The target, the 1,6-anhydro-N-acetylmuramyl-L-alanine amidase AmpD from Prevotellaceae: MKKPLKPLKQVSLLVVHCTATKCNRPFSVENLVACGEAKYGQCSYHYYVRRDGEVIPLLPETVQGVHARHYNYCSLGIVYEGGLNEKGQAYDTRTEAQKHALYELLKDLTEEYPQARIVGHCELPHVAKDCPCYFPSREYANLQPK

The starting design, a 76-residue minibinder: GTYEKPTLKEKKQFLIRIFYEVFGDRDLDNHDLFKLAPFLEELEEEGFKFILYRDGNTKTIITDEEKVKEKLREFF

A model of the two together, with the target as the first chain:
């Protein structure tokens, strides 16, 4: 059954995620989208950052994602490819291209939503995960609202 | 009914059902969901076949479900 997409009427958070996939095993856009559609009837995230730094827009920013329990109504979901090392352990696997792309994307988004705060998924209350395997609130301190 | 090649979405819907049959009410979060991709790749590399049987409004994946469950328990 296909459910209507919920509108996103406010953006007060930019939440950074990883796919928690091995850095040496590509996780295609098709797989990412198919996972969300299979479980939720929709893609889960607004932006996907591939290992080569390609930024792929997915959901329109006017539509709620399914990426952060209790925060989907007020957030954009940004997910990067990776988050596990070759041994399957949680690790900051971001390539230099991904680091650059994430920064530029978040900079652009904070210009569009000047009151939005940048956090990692694990920095939200009651999230017992390593996702995104670094601390966006600290890394992007210079992009946070004043 | 007809026998078709399932879409990626249909194979994932099947694996989500199998996940719940194996693990019960365990929450399938997005990371668990994404882990189904390499699991499916391993099954297909091992020669598992997935056929979609469509009969009216009913869609059924035909495969060796007990062996898929066995592999799933090992993978997770």
């Amino acid at each position: 059954m296909k459910k209507p997409l919920k509108p996103l009427k406010q953006v007060s958070l930019l939440v950074v995620h990883c796919t928690a996939t091995k850095c040496n095993r590509p996780f295609s856009v098709e797989n990412l989208v198919a996972c969300g559609e299979a479980k939720y009837g929709q893609c889960s995230y607004h932006y996907y950052v591939r290992r080569d730094g390609e930024v792929i827009p997915l959901l329109p920013e006017t539509v709620q994602g399914v990426h952060a329990r209790h925060y989907n109504y007020c957030s954009l979901g940004i997910v990067y490819e990776g988050g596990l090392n070759e041994k399957g352990q949680a690790y900051d696997t971001r390539t230099e291209a991904q680091k650059h792309a994430l920064y530029e994307l978040l900079k652009d988004l904070t210009e569009e939503y000047p009151q939005a705060r940048i956090v990692g998924h694990c920095e939200l209350p009651h999230v017992a995960k390593d996702c995104p395997c670094y601390f966006p609130s600290r890394e992007y301190a210079n992009l946070q609202p004043k | 009914g007809t026998y078709e090649k399932p879409t990626l979405k249909e194979k994932k819907q099947f694996l989500i059902r199998i996940f719940y049959e194996v693990f019960g009410d365990r929450d399938l979060d997005n990371h668990d969901l994404f882990k189904l991709a390499p699991f499916l790749e391993e099954l297909e590399e091992e020669g598992f076949k997935f056929i979609l049987y469509r009969d009216g409004n009913t869609k059924t994946i035909i495969t060796d479900e007990e062996k898929v469950k066995e592999k799933l328990r090992e993978f997770f």

The site combined a helical stretch of the target, from Glu30 to Tyr40, with loops carrying Thr19, Arg25, Phe27, Tyr45 and Lys129. The binder met it with two helices and the loop between them. All structures here, and all verdicts on binding, came from computation rather than experiment. Each mutant was built on the best design so far, called the template.

## F34N

Phe34, in the binder's second helix, packed against the target's Thr19, Phe27, Leu32, Cys35 and Tyr45. F34N yielded a binder predicted to grip less firmly than the template. Asparagine kept the Phe27 contact and hydrogen-bonded to the Thr19 backbone, but lost the rest. Its polar amide may have been a poor match for this largely hydrophobic patch.

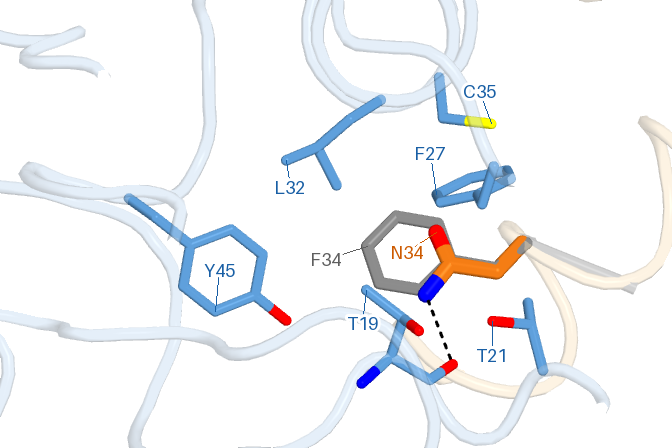
F34N near target Thr19, Phe27, Leu32, Cys35 and Tyr45, with the old side chain gray, the new one orange and target residues blue. Here and below, any dashes link polar atoms that lie close in one sampled model; the discussion ignores those that don't recur across predictions.

## N30L

Asn30, in the same helix, hydrogen-bonded to the target's Tyr40, Tyr45 and Val66 backbone. The N30L variant showed reduced binding in the model. Leucine packed against Cys35 and both tyrosines, but its side chain cannot form hydrogen bonds, and packing apparently did not replace them. Binder Leu8 and Lys9 also lost contacts.

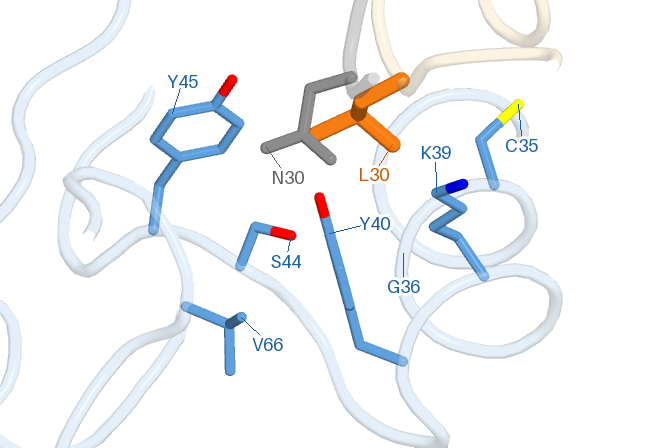
N30L beside target Tyr40, Tyr45 and Val66.

## E42D

Glu42, farther along the second helix, only grazed the target's Arg25. Introducing E42D brought a predicted improvement in binding. Aspartate formed a salt bridge with Arg25, perhaps because the shorter side chain placed its charge better. This mutant became the template.

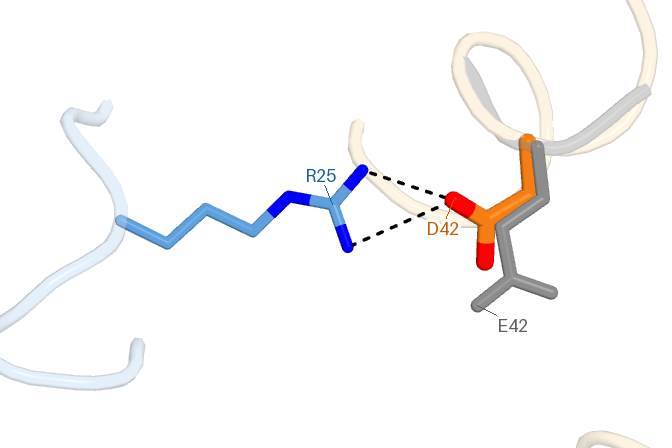
E42D and target Arg25.

## D42Q

Next, Asp42, the binder's new salt-bridge partner for target Arg25, became glutamine. Taken alone, D42Q was expected to bind less tightly than the template. The longer, uncharged side chain made no lasting contact with the target, so losing the salt bridge was the likely cost.

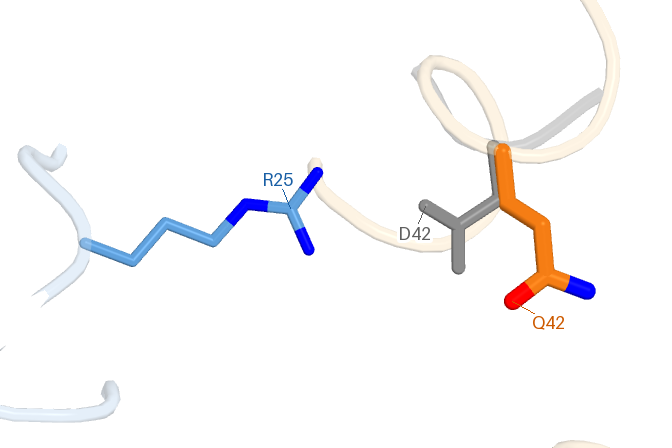
D42Q and target Arg25.

## K12R

Lys12, in the first helix, hydrogen-bonded to the target's Asn31 and packed against it, Ala34 and Cys35. For this binder, K12R was predicted to hinder binding severely. Arginine kept those contacts, but binder Leu8 lost hold of target Asn31 and Ala34, and binder Lys9 of target Glu37. The bulkier guanidinium group may have nudged the helix away.

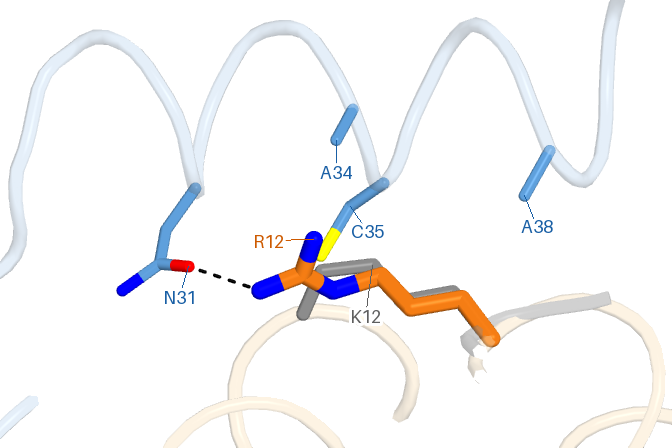
K12R beside target Asn31, Ala34 and Cys35.

## K9H

Lys9, a turn earlier, lay against the target's Glu37 and Ala38. The K9H substitution sharply reduced predicted affinity. Histidine touched the same residues, so the local contacts did not explain the drop. Giving up a positive charge near the acidic Glu37 was one possible cause.

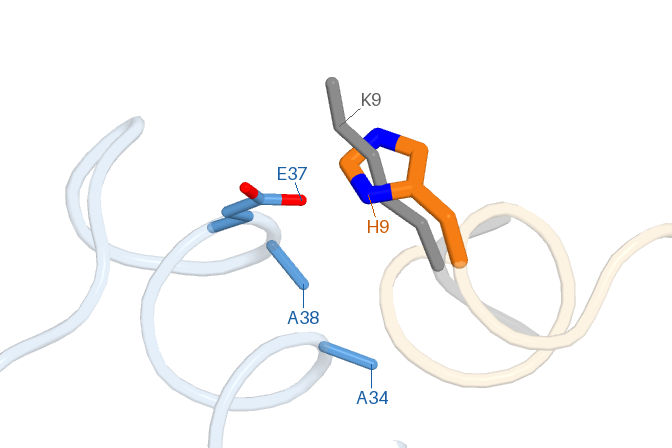
K9H beside target Glu37 and Ala38.

## H31V

His31, early in the second helix, hydrogen-bonded to the backbone of target Cys18 and packed against Thr19, Ala20 and Cys131. H31V yielded a binder predicted to grip far less firmly. The model could not place it reliably on the target, leaving no new contacts to interpret. Valine lacks both the reach and the polar nitrogens of histidine, which probably served as an anchor.

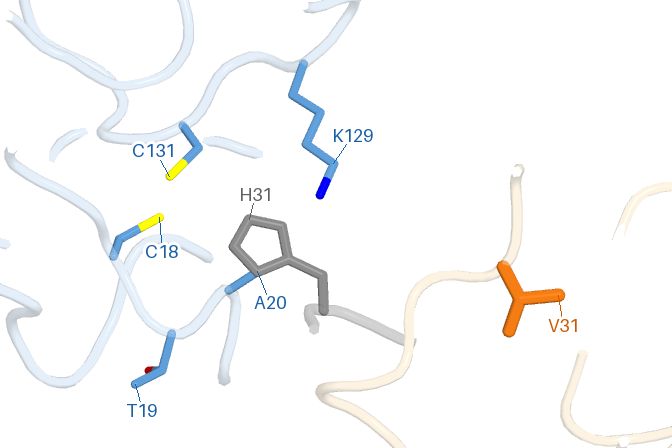
H31V, laid onto the template's pose, near target Cys18, Thr19, Ala20 and Cys131.

## L28Q

Leu28, in the connecting loop, hydrogen-bonded through its backbone to the target's Lys39. The L28Q variant showed greatly reduced binding in the model. Glutamine only brushed Lys39 and Tyr40, and the bond was gone. Since glutamine has the same backbone, the effect was probably indirect, perhaps through leucine's role in shaping the loop.

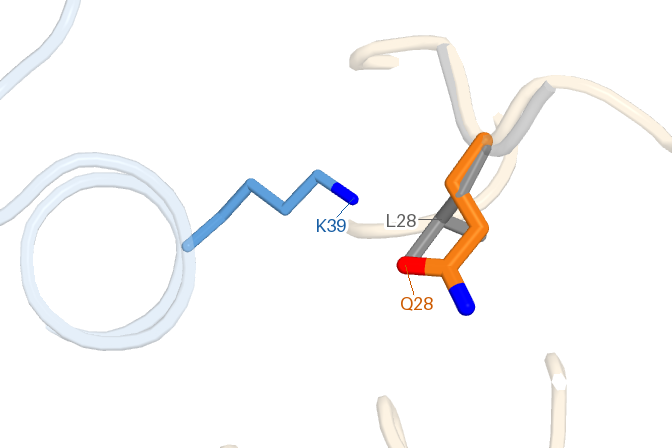
L28Q beside target Lys39.

## L33A

Leu33, in the second helix, packed against the target's Cys35 and Lys39. Introducing L33A brought a steep decline in predicted binding. Alanine scarcely reached Cys35 and lost Lys39, likely leaving a gap where leucine had covered nonpolar surface.

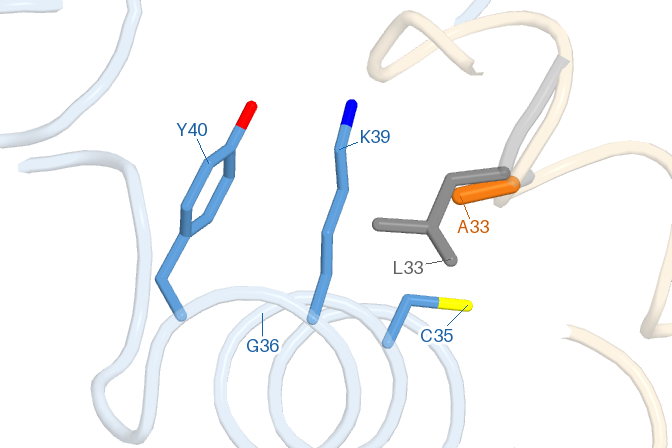
L33A beside target Cys35 and Lys39.

## D27E/P38L

Asp27, in the binder's loop, formed a salt bridge with target Arg69, while Pro38, in the second helix, rested on target Arg25. Taken together, D27E/P38L was expected to bind more tightly, and it became the template.

Glu27 kept the salt bridge. Leu38 packed against the target's Thr21, Arg25 and Phe27, and its backbone hydrogen-bonded to Arg25. Elsewhere, binder Asn30 gained a bond to target Ser44, while binder Leu28 lost its backbone bond, which was evidently not essential. Leucine's wider packing and greater comfort in a helix offered a plausible explanation, but neither mutation was tested alone.

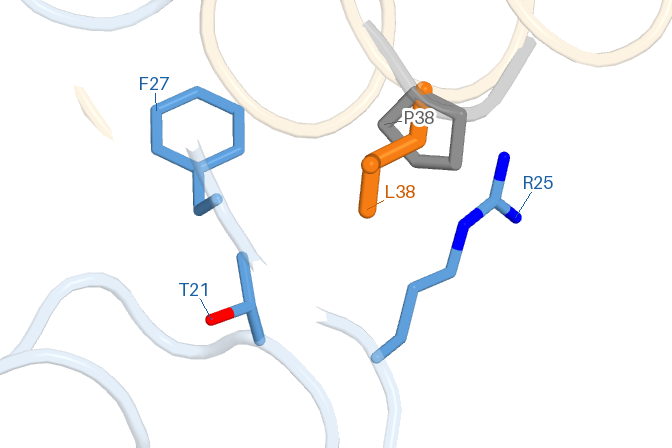
P38L, from the D27E/P38L mutant, beside target Thr21, Arg25 and Phe27.

## E41D

Glu41, in the second helix, formed a salt bridge with target Arg25 and a hydrogen bond with target Asn31. For this binder, E41D was predicted to be roughly binding-neutral. Aspartate kept the hydrogen bond but lost the bridge, perhaps affordable with binder Asp42 available to pair with Arg25. The template kept Glu41.

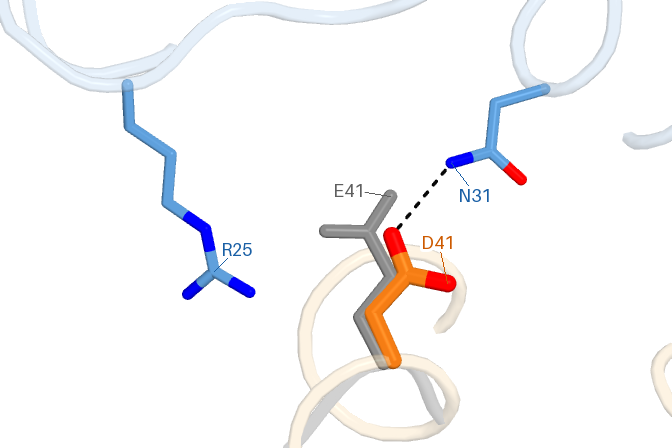
E41D with target Arg25 and Asn31.

## Q13I

Gln13, in the first helix, packed on the target's Ala38 and hydrogen-bonded to its backbone. The Q13I substitution left predicted affinity about the same. Isoleucine kept only the packing, suggesting that the bond added little or that nonpolar contact made up for it. Gln13 stayed.

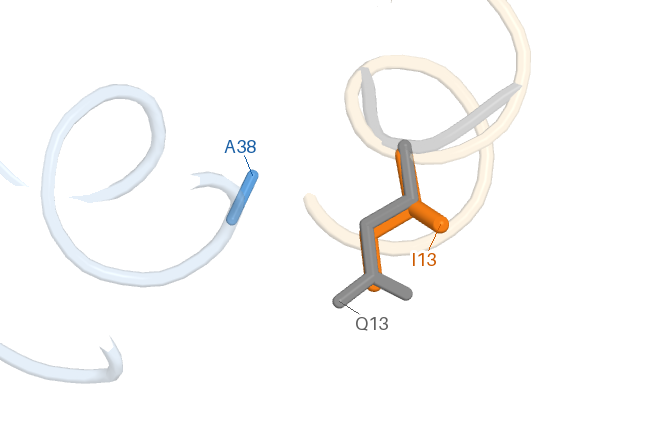
Q13I beside target Ala38.

## I16M/L38K

Ile16, in the first helix, packed on the target's Ala38 and Lys39, while Leu38 contacted target Thr21, Arg25 and Phe27. I16M/L38K yielded a binder predicted to grip far less firmly. Met16 kept isoleucine's contacts. Lys38 lost Thr21 and the backbone bond to Arg25, and brought a positive charge close to that arginine. Binder Asn30 and His31 also lost contacts. Charge repulsion was a likely contributor, though the pairing left each mutation's share unresolved.

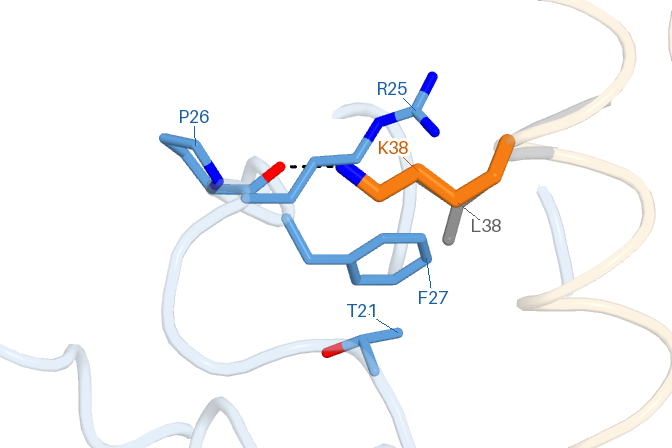
L38K, from the I16M/L38K mutant, beside target Thr21, Arg25 and Phe27.

## I16E

Ile16, against target Ala38 and Lys39, was then changed by itself. The I16E variant showed essentially unchanged binding in the model. Glutamate lost Ala38 and packed on Lys39 without forming a salt bridge. A favorable charge near the lysine may have offset the lost packing. The template kept Ile16.

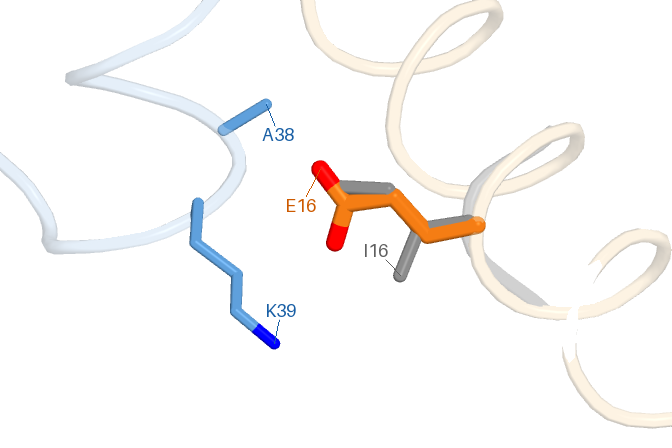
I16E beside target Ala38 and Lys39.

## A37L

Ala37, in the second helix, sat against the target's Phe27. Introducing A37L brought a large decline in predicted binding. Leucine reached target Asn31 and Cys35 as well, but binder Lys9, Lys12 and Leu33 each lost an interaction. The larger side chain probably crowded a tight spot and displaced its neighbors.

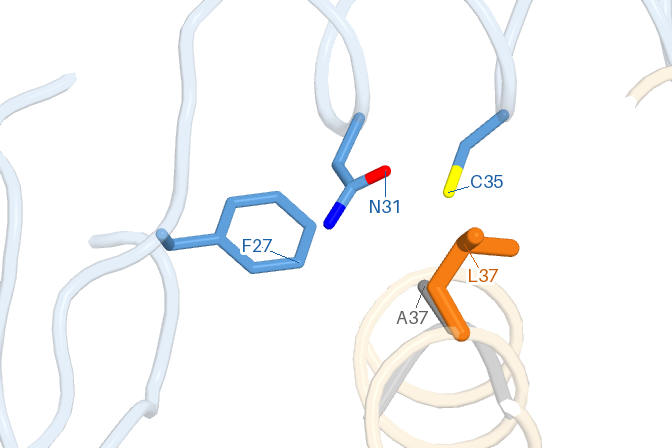
A37L beside target Phe27, Asn31 and Cys35.

## F34T

Phe34 still lay against the target's Thr19, Phe27, Leu32, Cys35 and Tyr45. Taken alone, F34T was expected to bind about as tightly as the template. Threonine touched only Phe27, and binder Asn30, His31 and Leu38 lost contacts too, so the contacts did not explain this tolerance. Threonine's methyl group may have suited the patch better than asparagine's amide had, or the newer template may have been more forgiving. Phe34 stayed.

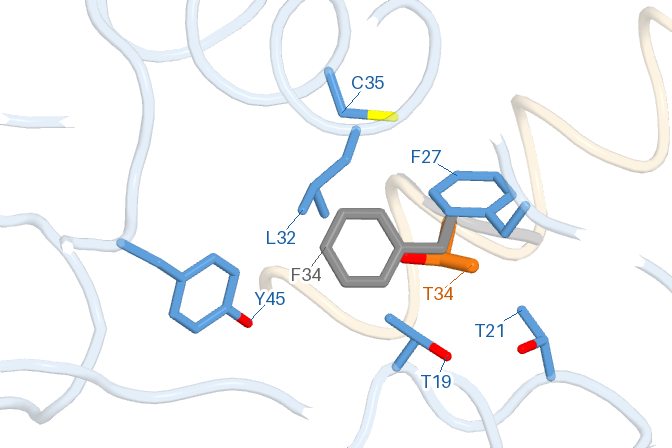
F34T near target Thr19, Phe27, Leu32, Cys35 and Tyr45.

## K12M

Lys12 hydrogen-bonded to target Asn31 and packed on Ala34 and Cys35. For this binder, K12M was predicted to help binding, and it became the template. Methionine lost the bond and only grazed the target's Ala34, Cys35 and Ala38, while binder Ala37 gained contact with target Asn31. Direct contacts hardly explained the gain. Given the arginine result, a slim, uncharged side chain may have sat more easily against this mostly nonpolar face.

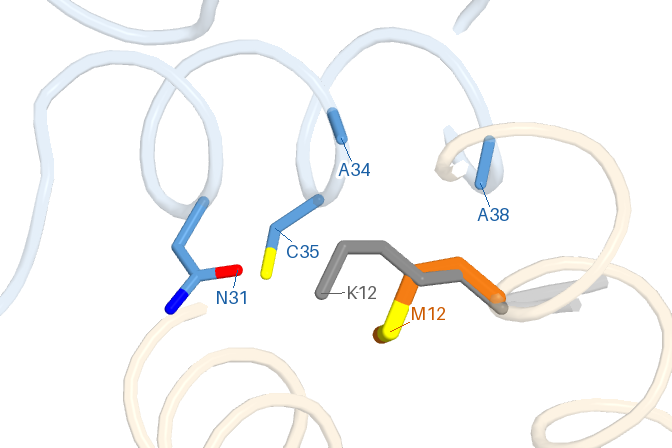
K12M beside target Asn31, Ala34, Cys35 and Ala38.

## D42E

D42E returned binder Asp42, salt-bridged to target Arg25, to its original glutamate. The substitution was about neutral for predicted affinity. Glutamate again hardly reached Arg25, and binder Leu38 lost its backbone bond to that residue. Aspartate's earlier advantage thus seemed to depend on context, perhaps mattering less once Leu38 packed nearby. Asp42 stayed.

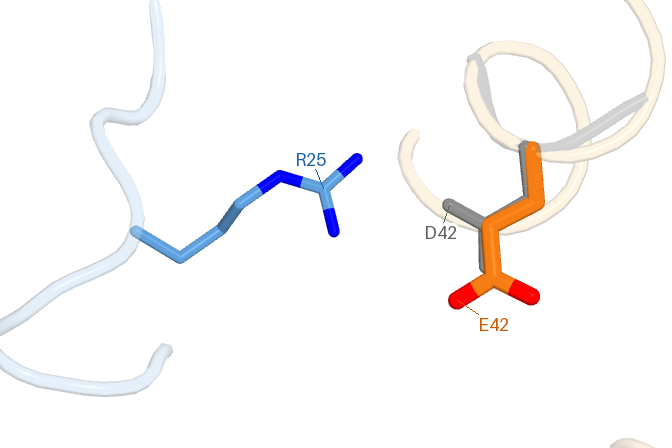
D42E and target Arg25.

## The resulting design

The best design carried K12M/D27E/P38L/E42D. It was predicted to bind far better than the starting design, with a confidently modelled interface.

Its sequence: GTYEKPTLKEKMQFLIRIFYEVFGDRELDNHDLFKLALFLEDLEEEGFKFILYRDGNTKTIITDEEKVKEKLREFF

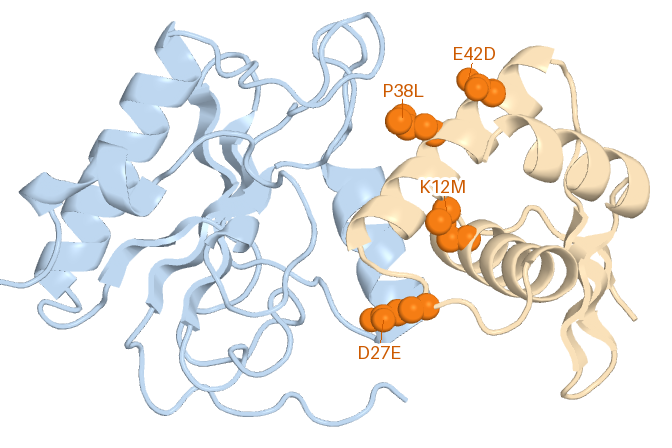
The final complex, with the target pale blue, the binder pale orange and side chains that differ from the start as orange spheres.

## What this target wants

The predictions favored an interface built on the binder's second helix. It needed hydrogen-bonding side chains at Asn30, facing target Ser44, Tyr45 and Val66, and at His31, reaching the target's Cys18 backbone. Beside them, the predictions favored hydrophobic bulk at Leu33 and a small residue at Ala37. Binder Phe34 covered a broad patch, although threonine was tolerated there.

Around target Arg25, the favored arrangement was a nonpolar Leu38, adopted together with Glu27 opposite target Arg69, and an acidic residue at binder position 42. Elsewhere on the binder, the predictions favored Lys9, Met12 and Leu28, while positions 13, 16 and 41 each accepted a substitute.

They argued against stripping the polar groups from binder positions 30 and 31, shrinking 33 or enlarging 37. Also disfavored were histidine at 9, arginine at 12, glutamine at 28 or 42, asparagine at 34 and, probably, a positive charge next to the target's Arg25.